Mutating a minibinder against a K channel tetramerization domain-containing protein

The target is a K channel tetramerization domain-containing protein from Bilateria, possibly just one domain of it.

Target sequence: MSEERSMVNVLVNVCRFSTSRNTLLWDKSSFFSVLLSGRIPSCKDEEGAYFIDRDPTVFAFILNYLRTGELNLVGIDPVTLKNEAQFYGLDSLGF

Starting binder: SEDALVRKYIKKYLESFAKKKDKEVRKMAKDILKKMEKLSEENEEEQLEEIQKLAKKVAEKALSQ

Structure prediction before any mutation:
């Protein structure tokens, strides 16, 4: 298994997410690129999950965007999603 | 540069903590942000590594809450 396809666990507040490194690294200028490089402050739990103290509900929308390239606004306040996307540095969303 | 991205996202990370409900987490984050304003370009990489270590302590405190 290549390193880009290995599993990454992310703990967003109290919610655990699992995804691939390739998914998180889709946007090389994003928060995730720096997080996975080890140069941003991160706590890992005993299983190695990266801790992110942000809204996990919004993170689920962000992660789906990274997986599919499509942003679904159903069930989320667009201003809230925009603020979180800006935090993660996802300039490709075009907000 | 990579150092510029690291600086950008460490600052954003700390700004998020500076808005948290926990008073100690807010104070720790604000103190580090003030330290970041005083960084010189000469030893930026070494200073940034120190900032990363301090910011990690904030994240650990937030996780323990």
């Amino acid at each position: 298994m290549s390193e880009e396809r290995s599993m990454v666990n992310v703990l967003v507040n109290v919610c655990r997410f699992s995804t691939s490194r390739n998914t998180l690294l889709w946007d090389k200028s994003s928060f995730f690129s720096v997080l996975l490089s080890g140069r941003i402050p991160s706590c890992k739990d005993e299983e190695g999950a990266y801790f992110i103290d942000r809204d996990p509900t919004v993170f689920a929308f962000i992660l789906n965007y990274l997986r599919t390239g499509e942003l679904n606004l159903v069930g989320i306040d667009p201003v809230t999603l925009k603020n979180e996307a800006q935090f993660y540095g996802l300039d490709s969303l075009g907000f | 540069s990579e150092d510029a991205l690291v600086r950008k996202y460490i600052k954003k990370y700390l700004e998020s903590f500076a808005k948290k409900k926990d008073k100690e987490v807010r104070k720790m984050a604000k103190d580090i942000l003030k330290k970041m304003e005083k960084l010189s370009e000469e030893n930026e990489e070494e200073q940034l590594e120190e900032i990363q270590k301090l910011a990690k302590k904030v994240a650990e405190k937030a996780l323990s809450q």

Every structure and every verdict on binding here comes from prediction, not measurement.

1. In silico, mutating the binder's Tyr9 to His, Tyr13 to Gln and Leu63 to Lys should raise affinity over the starting design. In helix 1, His9 keeps the hydrogen bond to the backbone of target Ser29 and adds one to that of Phe31, but no longer reaches Ile40 or Gly89. Binder position 13 shifts its hydrogen bond from the backbone of target Phe51 to that of Pro41. In helix 3, Lys63 lies against target Cys43 as well as Phe51. The credit cannot be divided among the three, and all pass into the new incumbent.

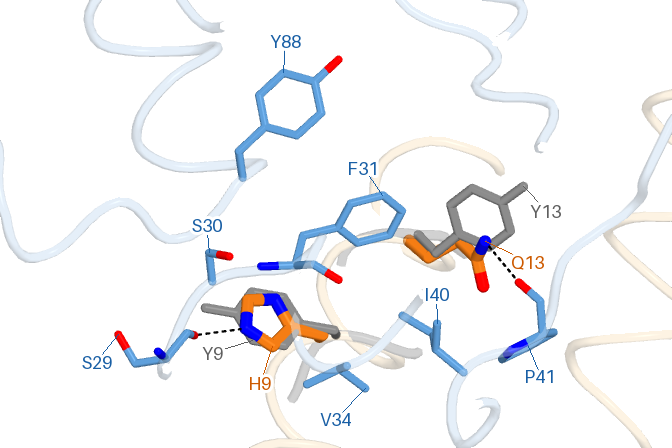
Tyr9 to His and Tyr13 to Gln, with old side chains gray, new ones orange, and target residues including Ser29, Phe31, Val34 and Pro41 blue. Dashes in these pictures mark polar contacts in a single prediction; the text goes by what most predictions agree on, which may be fewer bonds.

2. Carrying Lys56 to Pro, the binder is predicted to bind like the incumbent. Either residue at this helix 3 position rests on target Pro41. Binder Gln13 loses its hydrogen bond at no evident cost, and the mutation is not kept.

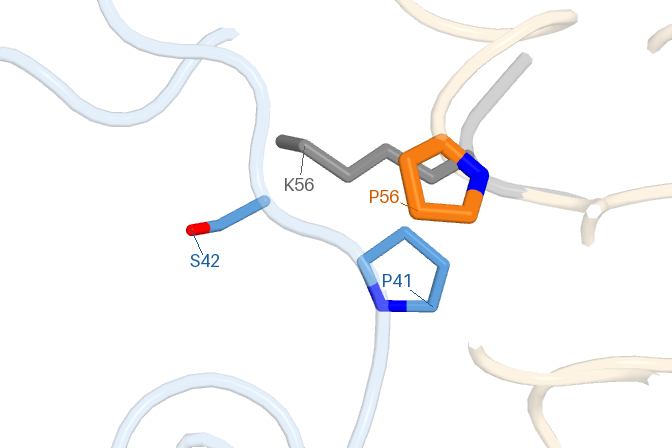
Lys56 to Pro beside target Pro41 and Ser42.

3. Computed against the incumbent, Glu2 to Ala is flat for binding. The start of helix 1 gives up a salt bridge to target Arg39, which may be dispensable because binder Asp3 pairs with the same arginine. Glu2 stays.

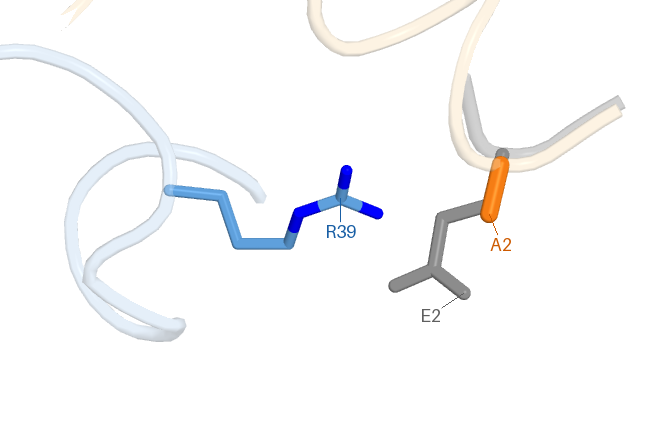
Glu2 to Ala beside target Arg39.

4. If we mutate Ile10 to Met, modelled binding holds steady. Isoleucine in helix 1 sits against target Ile40 and Pro41, whereas methionine only brushes them. A looser fit seems tolerable when the side chain stays nonpolar. The incumbent stands.

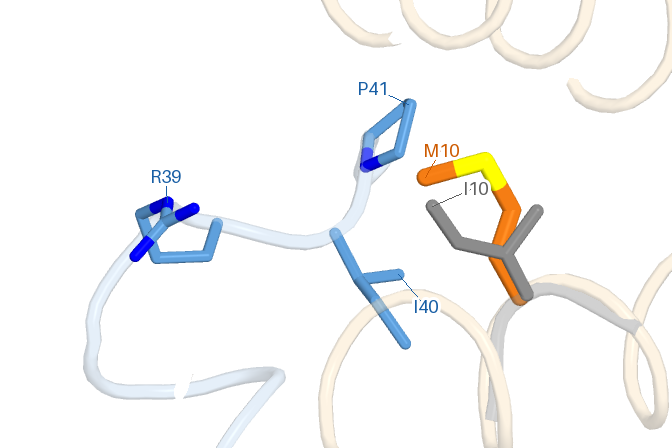
Ile10 to Met with target Arg39, Ile40 and Pro41.

5. In silico, Ala55 to Gly should raise affinity greatly. Helix 3 loses a methyl group that rests on target Pro41, yet binder Gln13 now packs against that proline. Binder Gln52 gains packing with target Arg39 and moves its hydrogen bond from the backbone of Arg39 to that of Ile40, while binder Glu2 and Val6 give up contacts. Glycine usually costs helix stability, but here it may let the neighbours settle better around the target loop. Gly55 joins the incumbent.

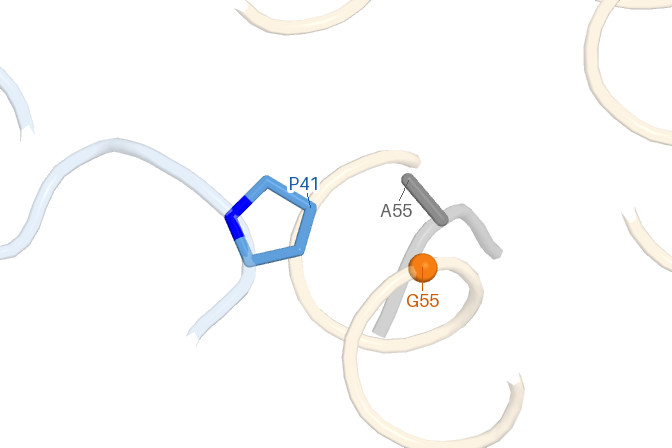
Ala55 to Gly beside target Pro41.

6. Carrying Ala59 to Glu, the binder is expected to bind far worse than the incumbent. Alanine in helix 3 only grazes target Cys43 and Phe51, while glutamate hydrogen bonds to the backbone of Ser42 and Cys43. However, binder Gln13 stops packing against target Pro41, and binder Gln52 loses its hold on target Ile40. The larger side chain may undo the fit gained in round 5, and it is dropped.

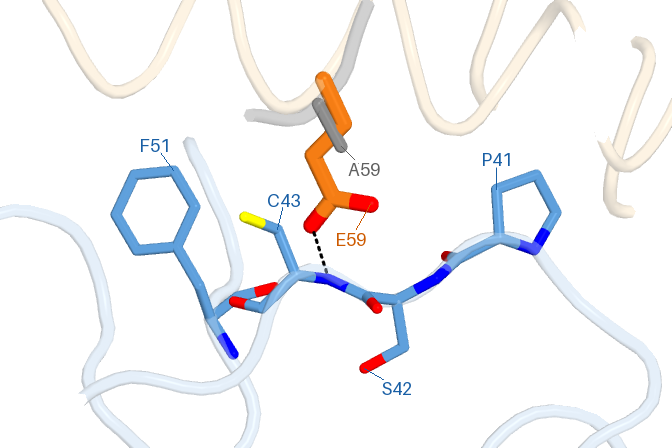
Ala59 to Glu with target Pro41, Ser42, Cys43 and Phe51.

7. Computed against the incumbent, Lys63 to Tyr is strongly negative for binding. Lysine spans target Cys43 and Phe51, but tyrosine holds only Phe51, and binder Gln52 comes away from target Ile40 and Pro41. A rigid ring may seat helix 3 less well than a flexible chain. Lys63 stays.

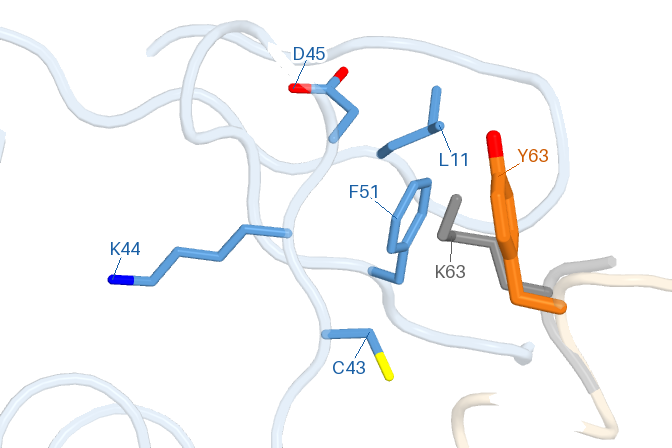
Lys63 to Tyr with target Leu11, Cys43, Lys44, Asp45 and Phe51.

8. If we introduce Lys12 to Pro, Glu45 to Lys and Lys56 to Ala, we see much looser predicted binding. Binder position 12 loses its hydrogen bond to the backbone of target Gln86 and most of its contact with Phe87. Positions 45 and 56 in helix 3 have little target contact before or after. Proline, which can also distort helix 1, is the likeliest cause, though this round does not isolate it. None of the three is kept.

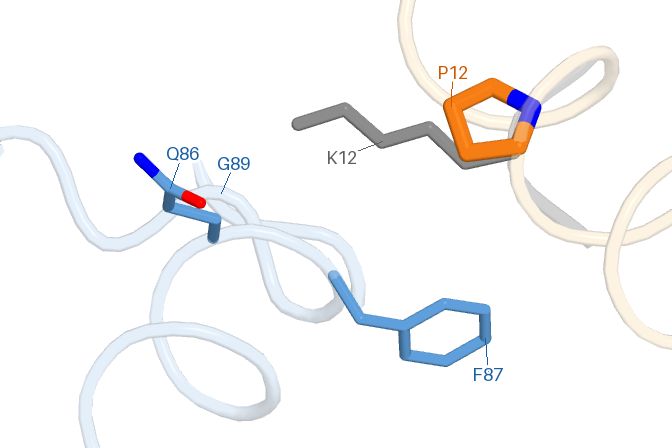
Lys12 to Pro with target Gln86, Phe87 and Gly89.

9. In silico, Ala62 to Val should leave affinity about the same. Valine in helix 3 presses on target Phe51 and Asp53, which alanine hardly reaches, but Lys20 in the binder's loop loses its hydrogen bond and packing with that aspartate. Gain and loss may cancel. The incumbent stands.

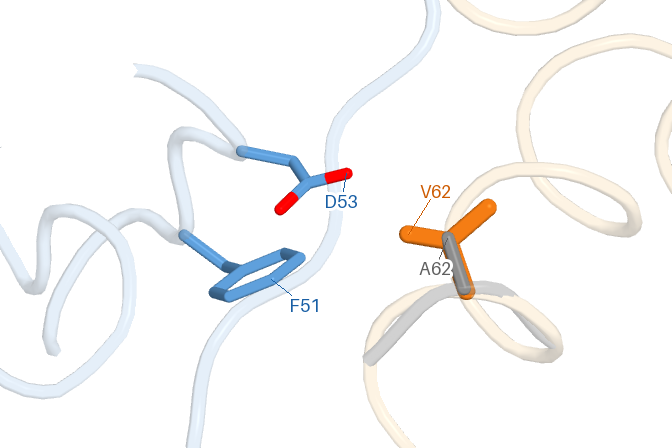
Ala62 to Val beside target Phe51 and Asp53.

10. Carrying Glu2 to Asp, the binder is modelled as binding like the incumbent. In this background, both acids make only glancing contact with target Arg39. As in round 3, the position seems to matter little, and Glu2 stays.

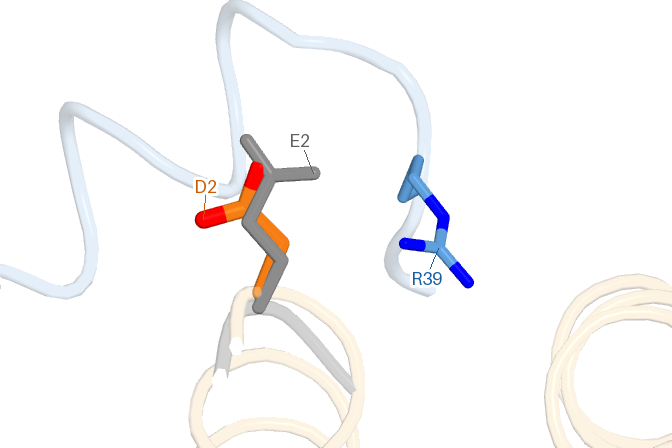
Glu2 to Asp beside target Arg39.

11. Computed together, Asp3 to Leu, His9 to Phe and Gln52 to Thr are strongly negative for binding relative to the incumbent. Binder Leu3 cannot keep the salt bridge to target Arg39. Binder Phe9 reaches target Tyr88 and Gly89 but forfeits the hydrogen bonds to the Ser29 and Phe31 backbone. Binder Thr52 keeps its packing and bonds to the backbone of target Arg39 instead of Ile40. Lost polar contacts are a plausible cause, but no single mutation can be blamed. All are dropped.

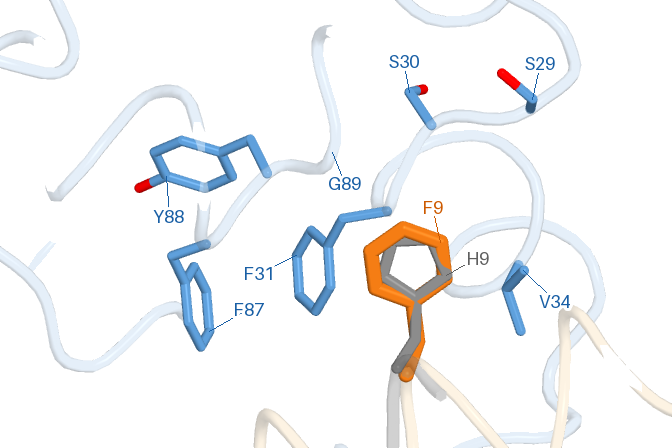
His9 to Phe with target residues including Ser29, Phe31, Val34, Tyr88 and Gly89.

12. If we mutate Ala59 to Phe, predicted binding becomes much looser. The ring covers target Pro41, Ser42, Cys43 and Phe51, while binder Lys63 loses target Cys43 and binder Lys20 stops packing against target Asp53. Since charged and aromatic replacements both fare badly despite touching more of the target, size is the probable problem. Ala59 stays.

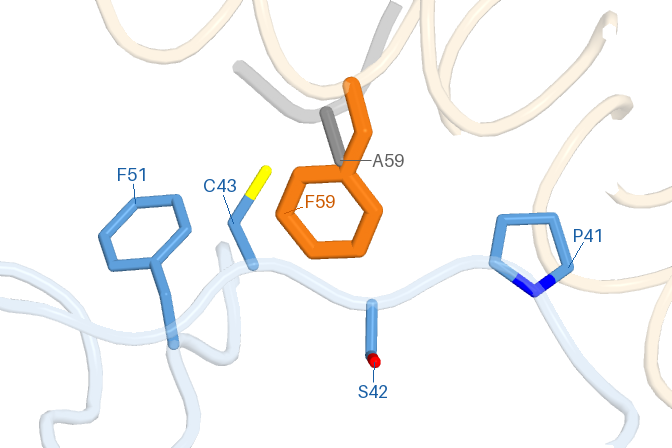
Ala59 to Phe with target Pro41, Ser42, Cys43 and Phe51.

13. In silico, Lys63 to Phe should lower affinity sharply. Phenylalanine keeps target Cys43 and Phe51 and adds Leu11 and Asp45, but binder Ile10, Gln13 and Gln52 each lose packing along the target loop from Arg39 to Pro41. As with tyrosine, a ring here appears to disturb the fit elsewhere. The incumbent stands.

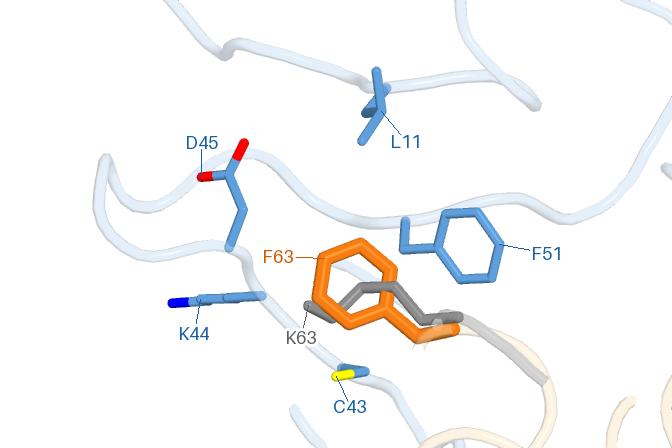
Lys63 to Phe with target Leu11, Cys43, Lys44, Asp45 and Phe51.

14. Carrying Lys56 to Asp, the binder is predicted to bind better than the incumbent. Lysine only skims target Pro41 and Ser42, whereas aspartate hydrogen bonds to the Ser42 backbone; a short acceptor seems well suited to this loop. Binder Glu2 regains its salt bridge, and binder Gln13 and Ala59 pick up target Phe31 and Cys43 respectively, although binder Gln52 loses its bond to target Ile40. Asp56 joins the incumbent.

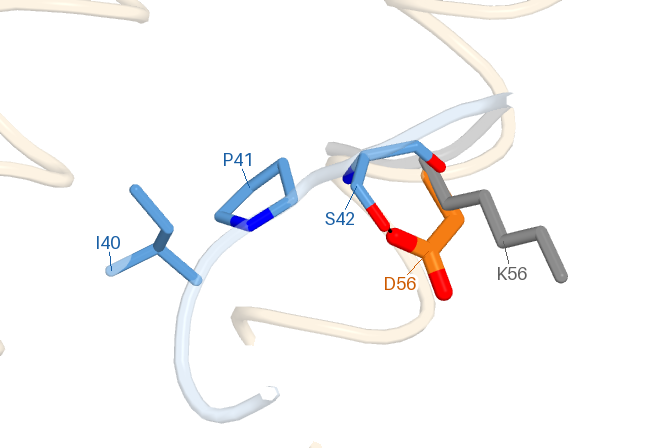
Lys56 to Asp with target Ile40, Pro41 and Ser42.

15. Computed against the incumbent, Gln52 to Phe is heavily negative for binding. Both side chains lie along target Arg39, Ile40 and Pro41, but only glutamine can make the hydrogen bond, which in this incumbent goes to the backbone of target Gly38. Binder Gln13 and Ala59 also lose the packing gained in round 14. Nonpolar contact alone appears insufficient here, and Gln52 stays.

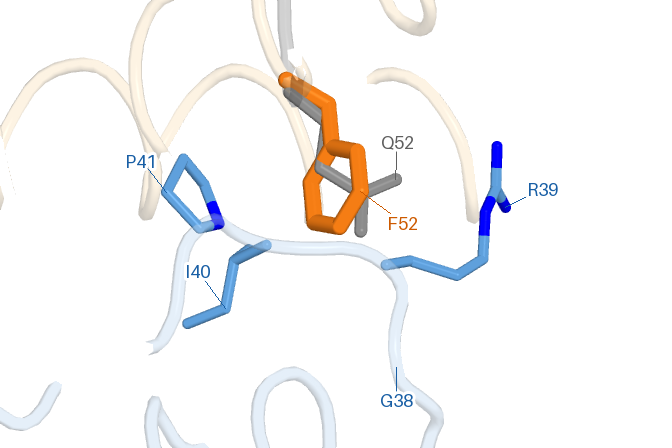
Gln52 to Phe with target Gly38, Arg39, Ile40 and Pro41.

16. If we mutate His9 to Trp, we see far looser modelled binding. Tryptophan retains the hydrogen bond to target Ser29 and the packing with Ser30, Phe31 and Val34, and extends to Phe87, Tyr88 and Gly89. These local contacts do not explain the drop. Binder Gln52 does lose its bond to target Gly38, so the added bulk may shift the binder. His9 stays.

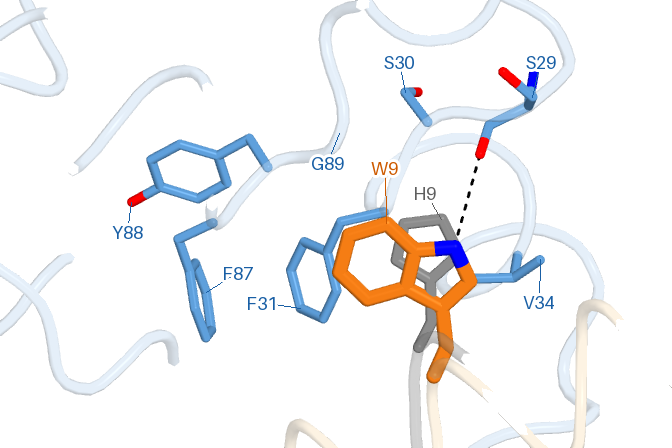
His9 to Trp with target residues including Ser29, Phe31, Val34, Phe87 and Tyr88.

17. In silico, Ile10 to His should lower affinity greatly. Histidine still meets target Ile40 and Pro41, but binder Gln13 loses its packing against target Phe31 and Pro41. Given that methionine is tolerated, a polar, rigid ring probably suits this nonpolar patch poorly. The mutation is dropped.

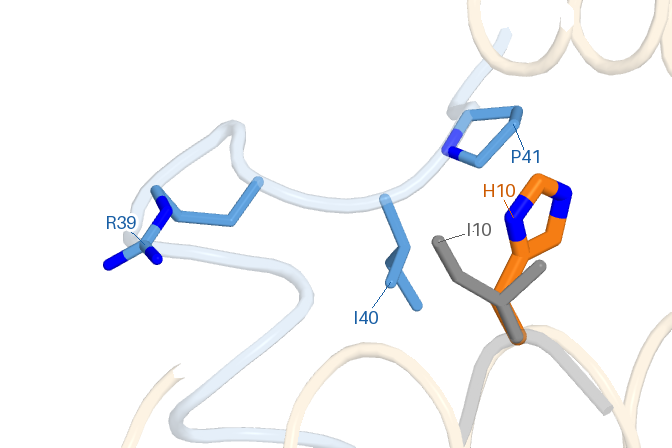
Ile10 to His with target Arg39, Ile40 and Pro41.

The best design overall is the incumbent from round 14, predicted to bind far better than the start and with a confidently modelled interface. It carries Tyr9 to His, Tyr13 to Gln, Ala55 to Gly, Lys56 to Asp and Leu63 to Lys.

Final binder: SEDALVRKHIKKQLESFAKKKDKEVRKMAKDILKKMEKLSEENEEEQLEEIQKLGDKVAEKAKSQ

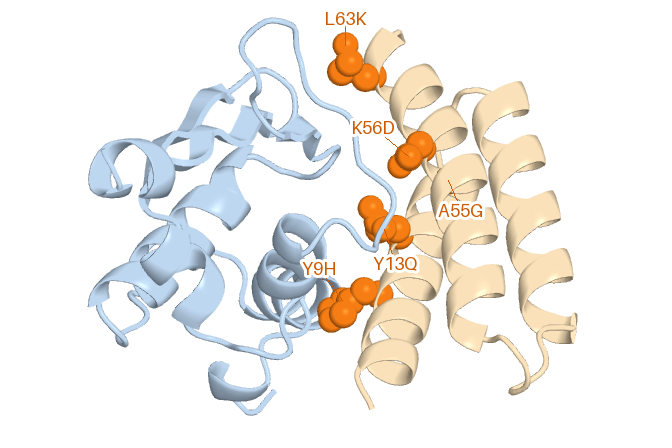
The whole final complex, with the target pale blue, the binder pale orange and the side chains that differ from the start as orange spheres.

The predictions favor a binder whose helices 1 and 3 fit closely around the target loop from Gly38 to Cys43 and hydrogen bond to its backbone. On helix 3, that means a polar Gln52, minimal side chains at Gly55 and Ala59, a short acceptor at Asp56, and a flexible Lys63 across target Cys43 and Phe51. On helix 1, they favor a compact, hydrogen-bonding His9 by target Ser29 and a nonpolar residue at position 10 against target Ile40 and Pro41. Binder Gln13 also bonds to the loop backbone, though it is never tested alone.

Around this core, the modelled interface pairs binder Asp3 with target Arg39, binder Lys12 with target Gln86 and Phe87, binder Ser16 with target Arg54, and binder Lys20 with target Asp53. Binder positions 2 and 62 tolerate the changes tried. The predictions disfavor bulk at binder position 59, aromatic rings at 52 and 63, tryptophan at 9, histidine at 10 and probably proline at 12. A larger side chain that touches more of this target often does so at the expense of the fit elsewhere.